Researcher: The target is D-lactate dehydrogenase from Chryseobacterium: MKVIIYNINQEDKKLLALANRKKHKITIITSPLDETTVYFADSKDVVILTDHISPEIIELLSSLNIKYLLFDSDELSPAETSLIKNKGFTFIQIKNSDQKPKAFQIIDILDEWEKSDKDHSERK

The starting nanobody, numbered sequentially along its chain, is: DVQLVESGGGLVHPGGSLRLSCAASGRTFSINVVGWFRQAPGKDREFVAAIYWFGGSTYYADSVQGRFTISRDNDKNSVYLQMNSLKPEDTAVYYCAAVTFSSSSRKPEDYDYWGRGTQVTVSS

Structure prediction before any mutation:
Amino acid sequence: MKVIIYNINQEDKKLLALANRKKHKITIITSPLDETTVYFADSKDVVILTDHISPEIIELLSSLNIKYLLFDSDELSPAETSLIKNKGFTFIQIKNSDQKPKAFQIIDILDEWEKSDKDHSERK
Amino acid sequence: DVQLVESGGGLVHPGGSLRLSCAASGRTFSINVVGWFRQAPGKDREFVAAIYWFGGSTYYADSVQGRFTISRDNDKNSVYLQMNSLKPEDTAVYYCAAVTFSSSSRKPEDYDYWGRGTQVTVSS
């Protein structure tokens, strides 16, 4: 899948590269997601966020061909969550786990979404 | 939309064991959390256990901690509740439920999809 991630720290970047093993095309933007960086997500399948997202940015993302949102944060309000749902995104929030590092959780989610896309396309 | 079907309920003596299954189908790639709830006659539906679909973090009600184990089989899109050391007060209809929209609540109103329930009876 074509993936873009914003505002990732250096340790998580290294862990993600190890877990990914060149499987997904991951573009890393070291800056936050805002109105000046949002259009780097154009033509991506997945946007990964490590911080709060404004309603304005959710609206801008909905104007792109983004299907999946992945949040490494617990800070979504009910209003933000409802907006994401109403725009038709599929989204998952990552939780901290002693059993599995976040980087490997991210790859498991990307693998599941890729499998679902292939199954949907092949049903025809 | 997600469909959930529970199975494995029945009658068991105190101290016995049962394994409940919850089979998920439909848009399973959108599941954040799967939980088990139970409702005894004349009581409110109460939280039993939850598992994060990815990452595998688990949470339990105090009344079942150490006796019940929730687990997931990703290959079969199934969640299991292993119930050991069953007590008469565990008698209830057990419901499987899924959150596709938020991962932050143990309240029934935060769950988007529900199964029909399976009866568990613990009696001499």
């Amino acid at each position: 899948m074509k993936v873009i991630i914003y505002n990732i720290n250096q340790e998580d970047k290294k862990l993600l590269a190890l877990a990914n093993r060149k499987k997904h095309k991951i573009t890393i933007i070291t800056s936050p997601l805002d109105e000046t960086t949002v259009y780097f997500a154009d033509s991506k399948d997945v946007v990964i966020l490590t911080d709060h997202i404004s309603p304005e940015i959710i609206e801008l993302l909905s104007s792109l061909n983004i299907k999946y949102l992945l949040f490494d944060s617990d800070e979504l309000s009910p209003a933000e969550t409802s907006l994401i749902k109403n725009k038709g995104f599929t989204f998952i929030q990552i939780k901290n786990s002693d059993q599995k590092p976040k980087a490997f959780q991210i790859i498991d989610i990307l693998d599941e979404w890729e499998k679902s896309d292939k199954d949907h396309s092949e049903r025809k | 939309d997600v469909q959930l079907v529970e199975s494995g309920g029945g009658l068991v003596h105190p101290g016995g064991s049962l394994r409940l299954s919850c089979a998920a189908s439909g848009r399973t790639f959108s599941i954040n959390v799967v939980g088990w709830f139970r409702q005894a006659p004349g009581k409110d539906r109460e939280f039993v256990a939850a598992i994060y679909w990815f990452g595998g973090s688990t949470y339990y009600a105090d009344s079942v901690q150490g006796r019940f184990t929730i687990s997931r089989d990703n290959d079969k899109n199934s969640v299991y509740l292993q119930m050991n050391s069953l007590k008469p007060e565990d008698t209830a209809v057990y419901y499987c439920a899924a959150v596709t929209f938020s991962s932050s609540s143990r309240k029934p109103e935060d769950y988007d999809y529900w199964g029909r329930g399976t009866q568990v009876t613990v009696s001499s």

Modeller: All structures and outcomes here are computational predictions, not assay measurements.

Researcher: Would V99T, F101N and S102D together, in the binder's CDR3, count as an affinity-maturing change?

Modeller: No, they erode predicted affinity. Two hydrophobic side chains become polar and a negative charge appears, but neither this variant nor the starting design has a reliable pose, so contacts cannot explain the loss.

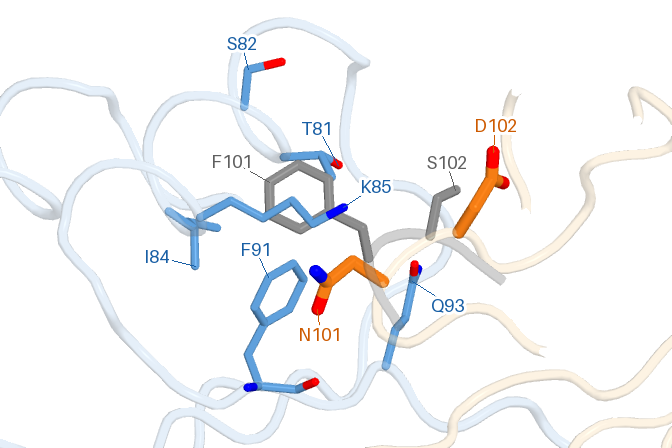
F101N and S102D near target T81, K85, F91 and Q93, with old side chains gray, new ones orange and target residues blue. Dashes in these pictures mark polar contacts in a single prediction; the description keeps to bonds found in a majority of the models.

Researcher: What happens to binding if we go with S103Y in CDR3?

Modeller: Predicted binding gets weaker. Tyrosine keeps a hydroxyl but adds a large ring, and without a dependable pose I cannot say what that ring meets.

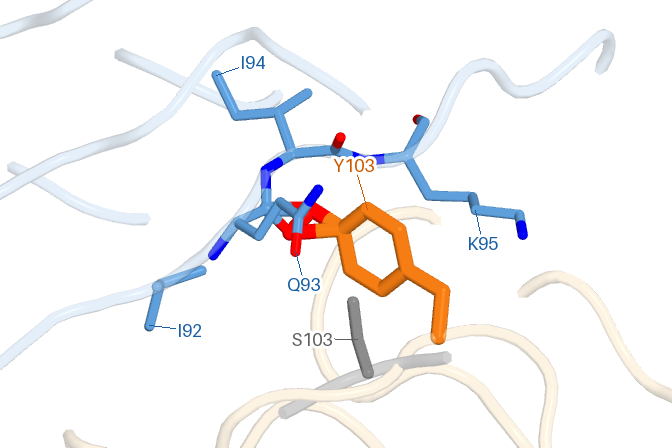
S103Y with target I92, Q93, I94 and K95.

Researcher: Would F54N, in CDR2, disrupt binding to the target?

Modeller: Yes, binding is predicted to suffer. The placement remains uncertain, though a loss on trading a ring for a small amide suggests that aromatic bulk is useful here.

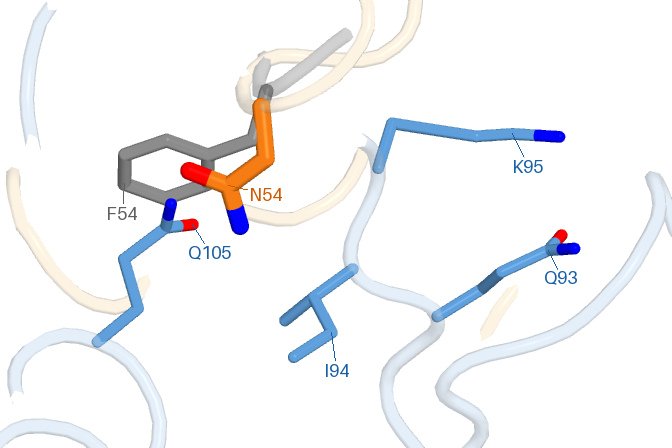
F54N with target Q93, I94, K95 and Q105, the old binder laid onto the new pose.

Researcher: Could F29G in CDR1, with Y52R and F54L in CDR2, give the binder a tighter hold?

Modeller: No, the modelled hold is looser. Three aromatic rings go at once, which may cost packing surface, but there is no trustworthy pose and no single mutation can be blamed.

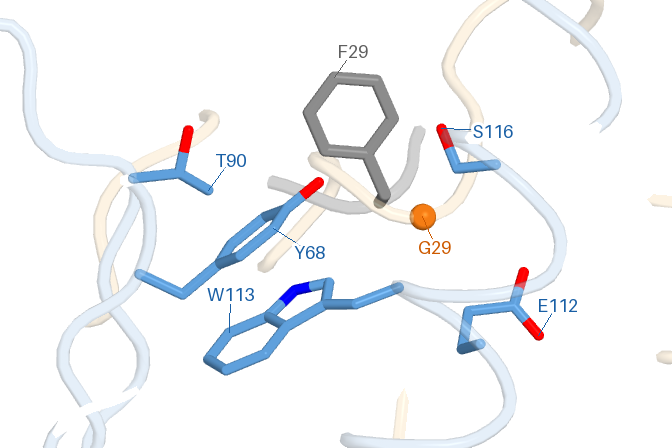
F29G with target Y68, T90, E112, W113 and S116.

Researcher: Would N32A, in CDR1, mature affinity?

Modeller: No, computed affinity falls. Alanine lacks asparagine's hydrogen-bonding amide, which may matter, although neither structure is certain enough to identify a partner.

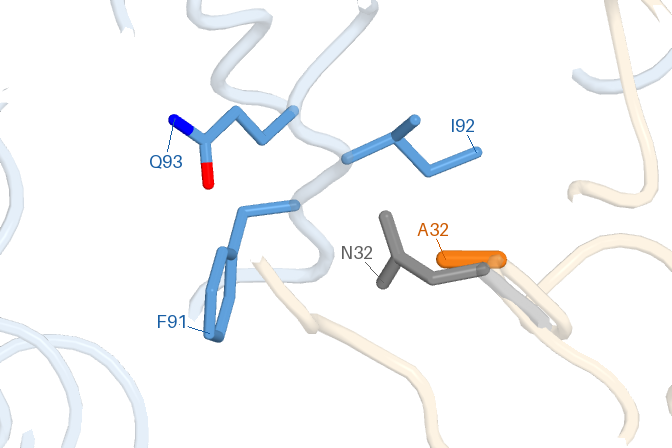
N32A with target F91, I92 and Q93.

Researcher: What happens with N32Y, S57L and T100Y, one in each CDR?

Modeller: Binding is expected to weaken. All three put larger side chains in place of small polar ones, but the binder still has no settled position, so the cause stays open.

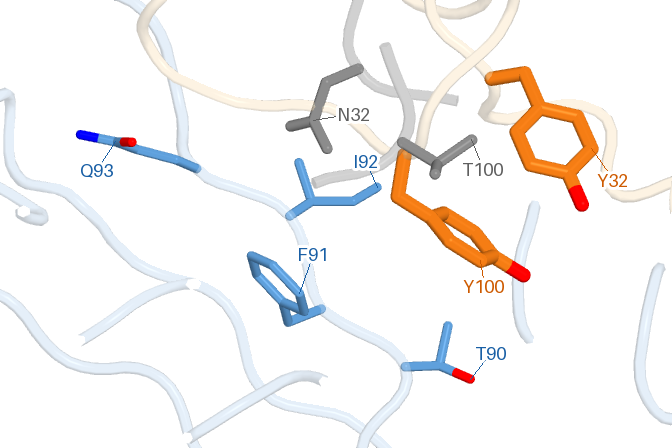
T100Y and N32Y with target T90, F91, I92 and Q93.

Researcher: Would S30R in CDR1, plus G55N and S57Y in CDR2, disrupt binding?

Modeller: Yes, in the prediction it is disrupted. The variant adds bulk and a positive charge and gives up a flexible glycine, with no reliable contacts to show which matters. The starting design remains the parent.

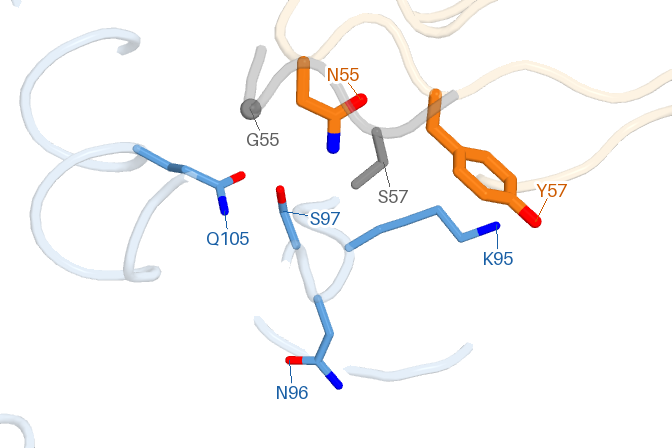
G55N and S57Y with target K95, N96, S97 and Q105.

Researcher: Could S57D alone give a tighter hold on the target?

Modeller: Yes, a tighter predicted hold, and this variant becomes the parent. There is now a credible pose, in which binder D57 rests against S97 in a target loop and hydrogen-bonds to it. A short carboxylate is a good acceptor, which may explain the gain despite the negative charge of target D98 nearby. Leucine and tyrosine lack that group, though both came with other mutations.

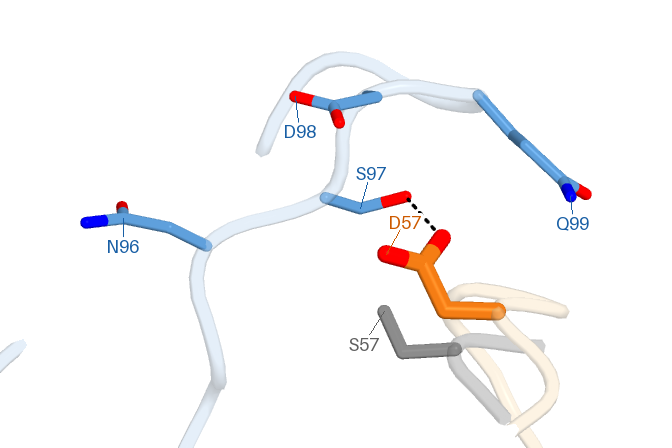
S57D with target N96, S97, D98 and Q99.

Researcher: On that parent, would F29T in CDR1 with F101L and S103E in CDR3 be affinity-maturing?

Modeller: No, they erode predicted affinity severely. In the parent, binder F29 lies against target T90, W113 and S116, and binder S103 against target K95. Binder F101 contacts target K85 and F91 and forms a backbone-to-backbone hydrogen bond with target Q93. The variant has no reliable pose. Removing two rings plausibly strips packing from both a helix and a strand, but the three effects cannot be separated.

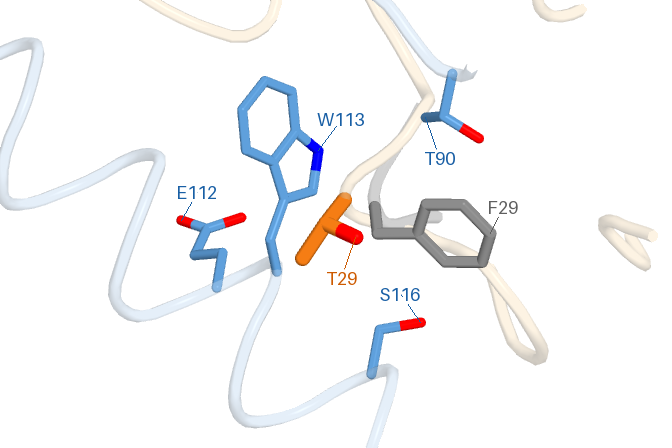
F29T with target T90, E112, W113 and S116.

Researcher: What happens to binding if we go with N32D?

Modeller: It gets weaker in the prediction. Binder N32 sits against target I92 and hydrogen-bonds to the backbone of target Q93, whereas with aspartate the pose becomes uncertain. Aspartate is nearly the same shape, but its side chain is charged and cannot donate a hydrogen bond, so this strand may need a neutral amide.

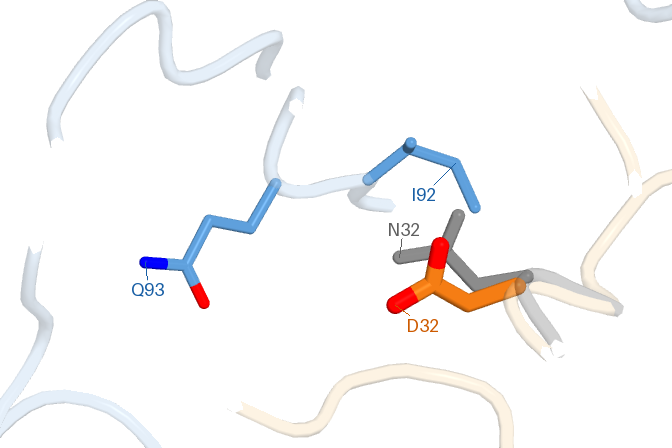
N32D with target I92 and Q93, the variant laid onto the earlier design's pose.

Researcher: Would N32S disrupt binding?

Modeller: Yes, modelled binding is disrupted, and the pose is again unreliable. Serine is neutral and can donate a hydrogen bond, but may be too short to reach the backbone of target Q93. With alanine and aspartate also losing, I infer that both asparagine's reach and its amide count.

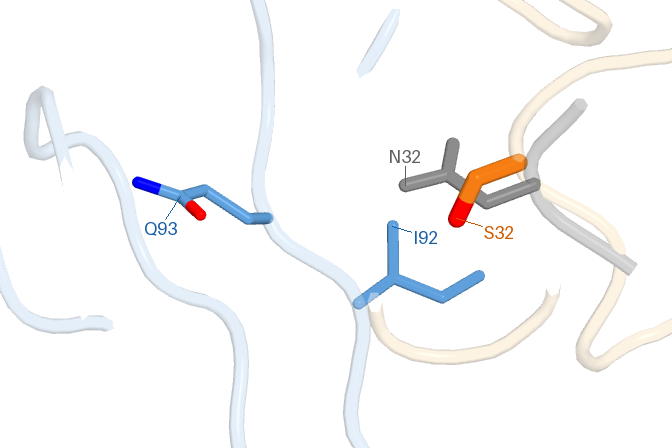
N32S with target I92 and Q93.

Researcher: Could G56S, in CDR2, tighten the hold?

Modeller: No, the computed hold is far looser. Binder G56 only grazes target Q99, and the serine variant cannot be placed with confidence. So slight a contact does not explain so large a loss. The loop may need a backbone shape that glycine adopts more easily, or lack room for a side chain.

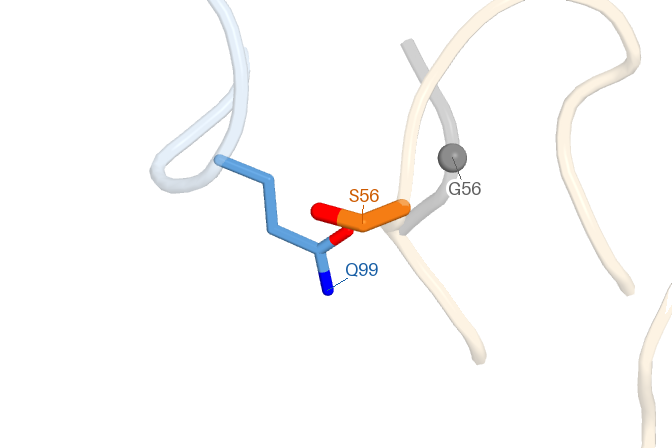
G56S with target Q99, the variant laid onto the earlier design's pose.

Researcher: Would T28S and S30P in CDR1, with F54V in CDR2, mature affinity?

Modeller: No, predicted affinity drops sharply. Binder T28 and S30 merely brush target E112 and I92, respectively. Binder F54, however, lies against D108, I109 and E112 on a target helix and has a backbone hydrogen bond to target K100. The variant has no dependable pose. Valine may cover too little of the helix, consistent with F54N, but proline could also distort CDR1.

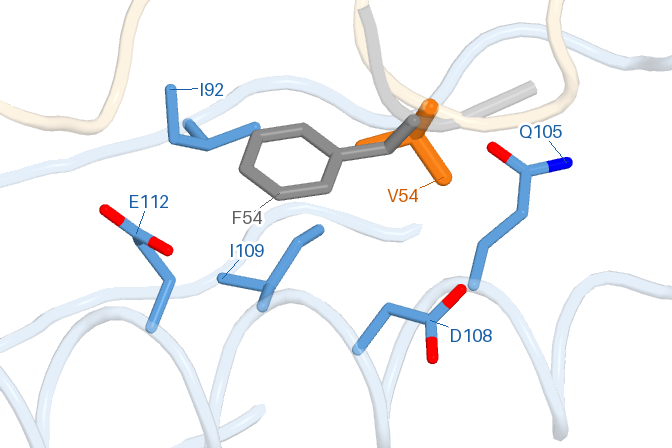
F54V with target I92, Q105, D108, I109 and E112, the variant laid onto the earlier design's pose.

Researcher: What happens if we go with G55A in CDR2?

Modeller: Predicted binding improves, so G55A joins S57D in the parent. Binder G55 has a backbone hydrogen bond to target S97, while alanine instead packs against target K95 and Q105. Binder D57 also no longer sits close to target D98. The methyl group may fill a small gap while a shift in the loop eases charge repulsion.

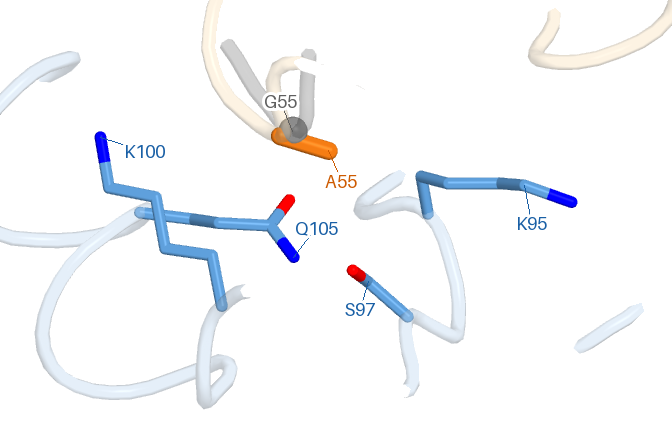
G55A with target K95, S97, K100 and Q105.

Researcher: Would F101I, in CDR3, disrupt binding to the target?

Modeller: Yes, it is predicted to. Isoleucine keeps phenylalanine's contacts with target K85 and F91 and adds target T81, but the backbone-to-backbone hydrogen bond with target Q93 disappears. The ring may position the binder's backbone against that strand in a way that hydrophobicity alone does not. The losing variants containing asparagine or leucine here fit that reading.

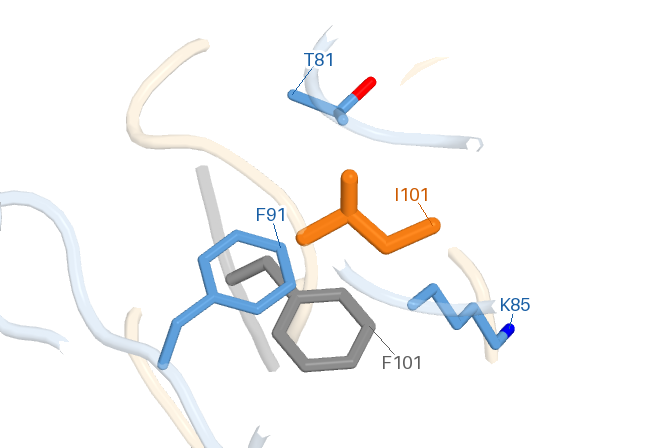
F101I with target T81, K85 and F91.

Researcher: Could R27Y and F29Y in CDR1, with F54Y in CDR2, give a tighter hold?

Modeller: Yes, the modelled hold is tighter, and all three carry forward. Binder R27 hardly reaches target T90, whereas Y27 packs against it and hydrogen-bonds to it. Binder Y29 keeps the contact with target S116 and the backbone hydrogen bond to target W113. It trades packing against target T90 and W113 for E112, and gains a hydrogen bond to target D119. Binder Y54 keeps the contacts of F54.

Elsewhere, binder S30 gains a hydrogen bond to the backbone of target F91 and binder S102 gains one to target E75, while binder S103 loses its hydrogen bonds to target Q93. Tyrosine's ring and hydroxyl plausibly suit this partly polar surface, but no one mutation can take the credit.

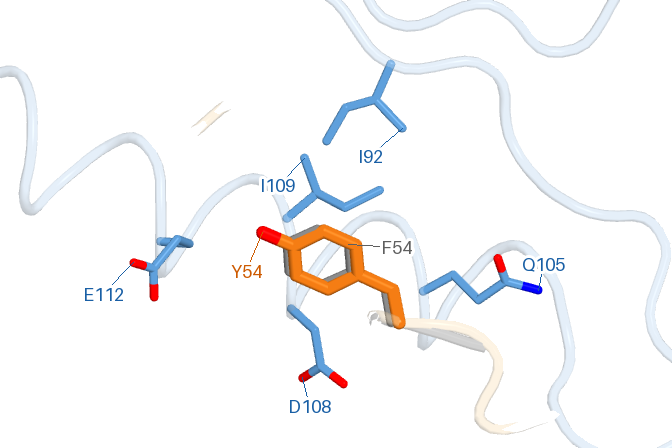
F54Y with target I92, Q105, D108, I109 and E112.

Researcher: Which design is best overall?

Modeller: The one carrying R27Y, F29Y, F54Y, G55A and S57D. It is predicted to bind far better than the start, with a confidently modelled interface. Its sequence is: DVQLVESGGGLVHPGGSLRLSCAASGYTYSINVVGWFRQAPGKDREFVAAIYWYAGDTYYADSVQGRFTISRDNDKNSVYLQMNSLKPEDTAVYYCAAVTFSSSSRKPEDYDYWGRGTQVTVSS

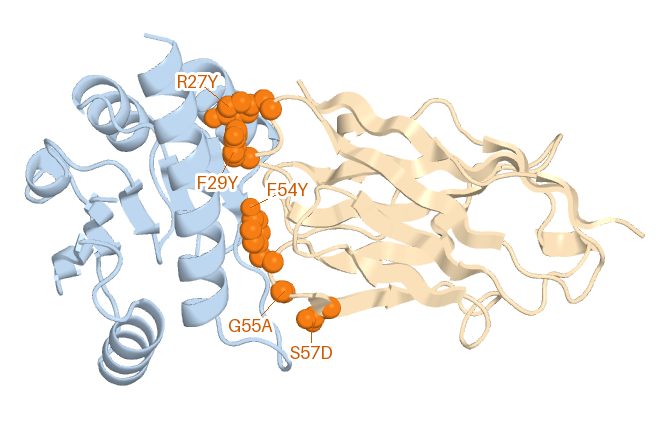
The whole final complex, target pale blue and binder pale orange, with side chains that differ from the start as orange spheres.

Researcher: So what does this target want from a binder?

Modeller: The predictions favor aromatic packing supported by well-placed hydrogen bonds. Along the target strand from T90 to Q93, they favor asparagine at binder position 32 and phenylalanine at 101, accompanied by binder Y27, S30 and S103, with binder S102 reaching target E75. Against the target's helical surface from D108 to D119, they favor rings at binder positions 29 and 54, with tyrosines at 27, 29 and 54 supported only as a set.

Around target K95 and S97, they favor compact binder residues: alanine at 55, glycine at 56 and a hydrogen-bonding aspartate at 57. Binder Y52 and Y59 also lie against target K95, though neither is changed alone.

They disfavor alanine, serine or aspartate at binder position 32, serine at 56, isoleucine at 101 and, at least in the starting design, tyrosine at 103. Every variant that removes a ring at 29, 54 or 101, alone or with other mutations, is predicted to bind more weakly.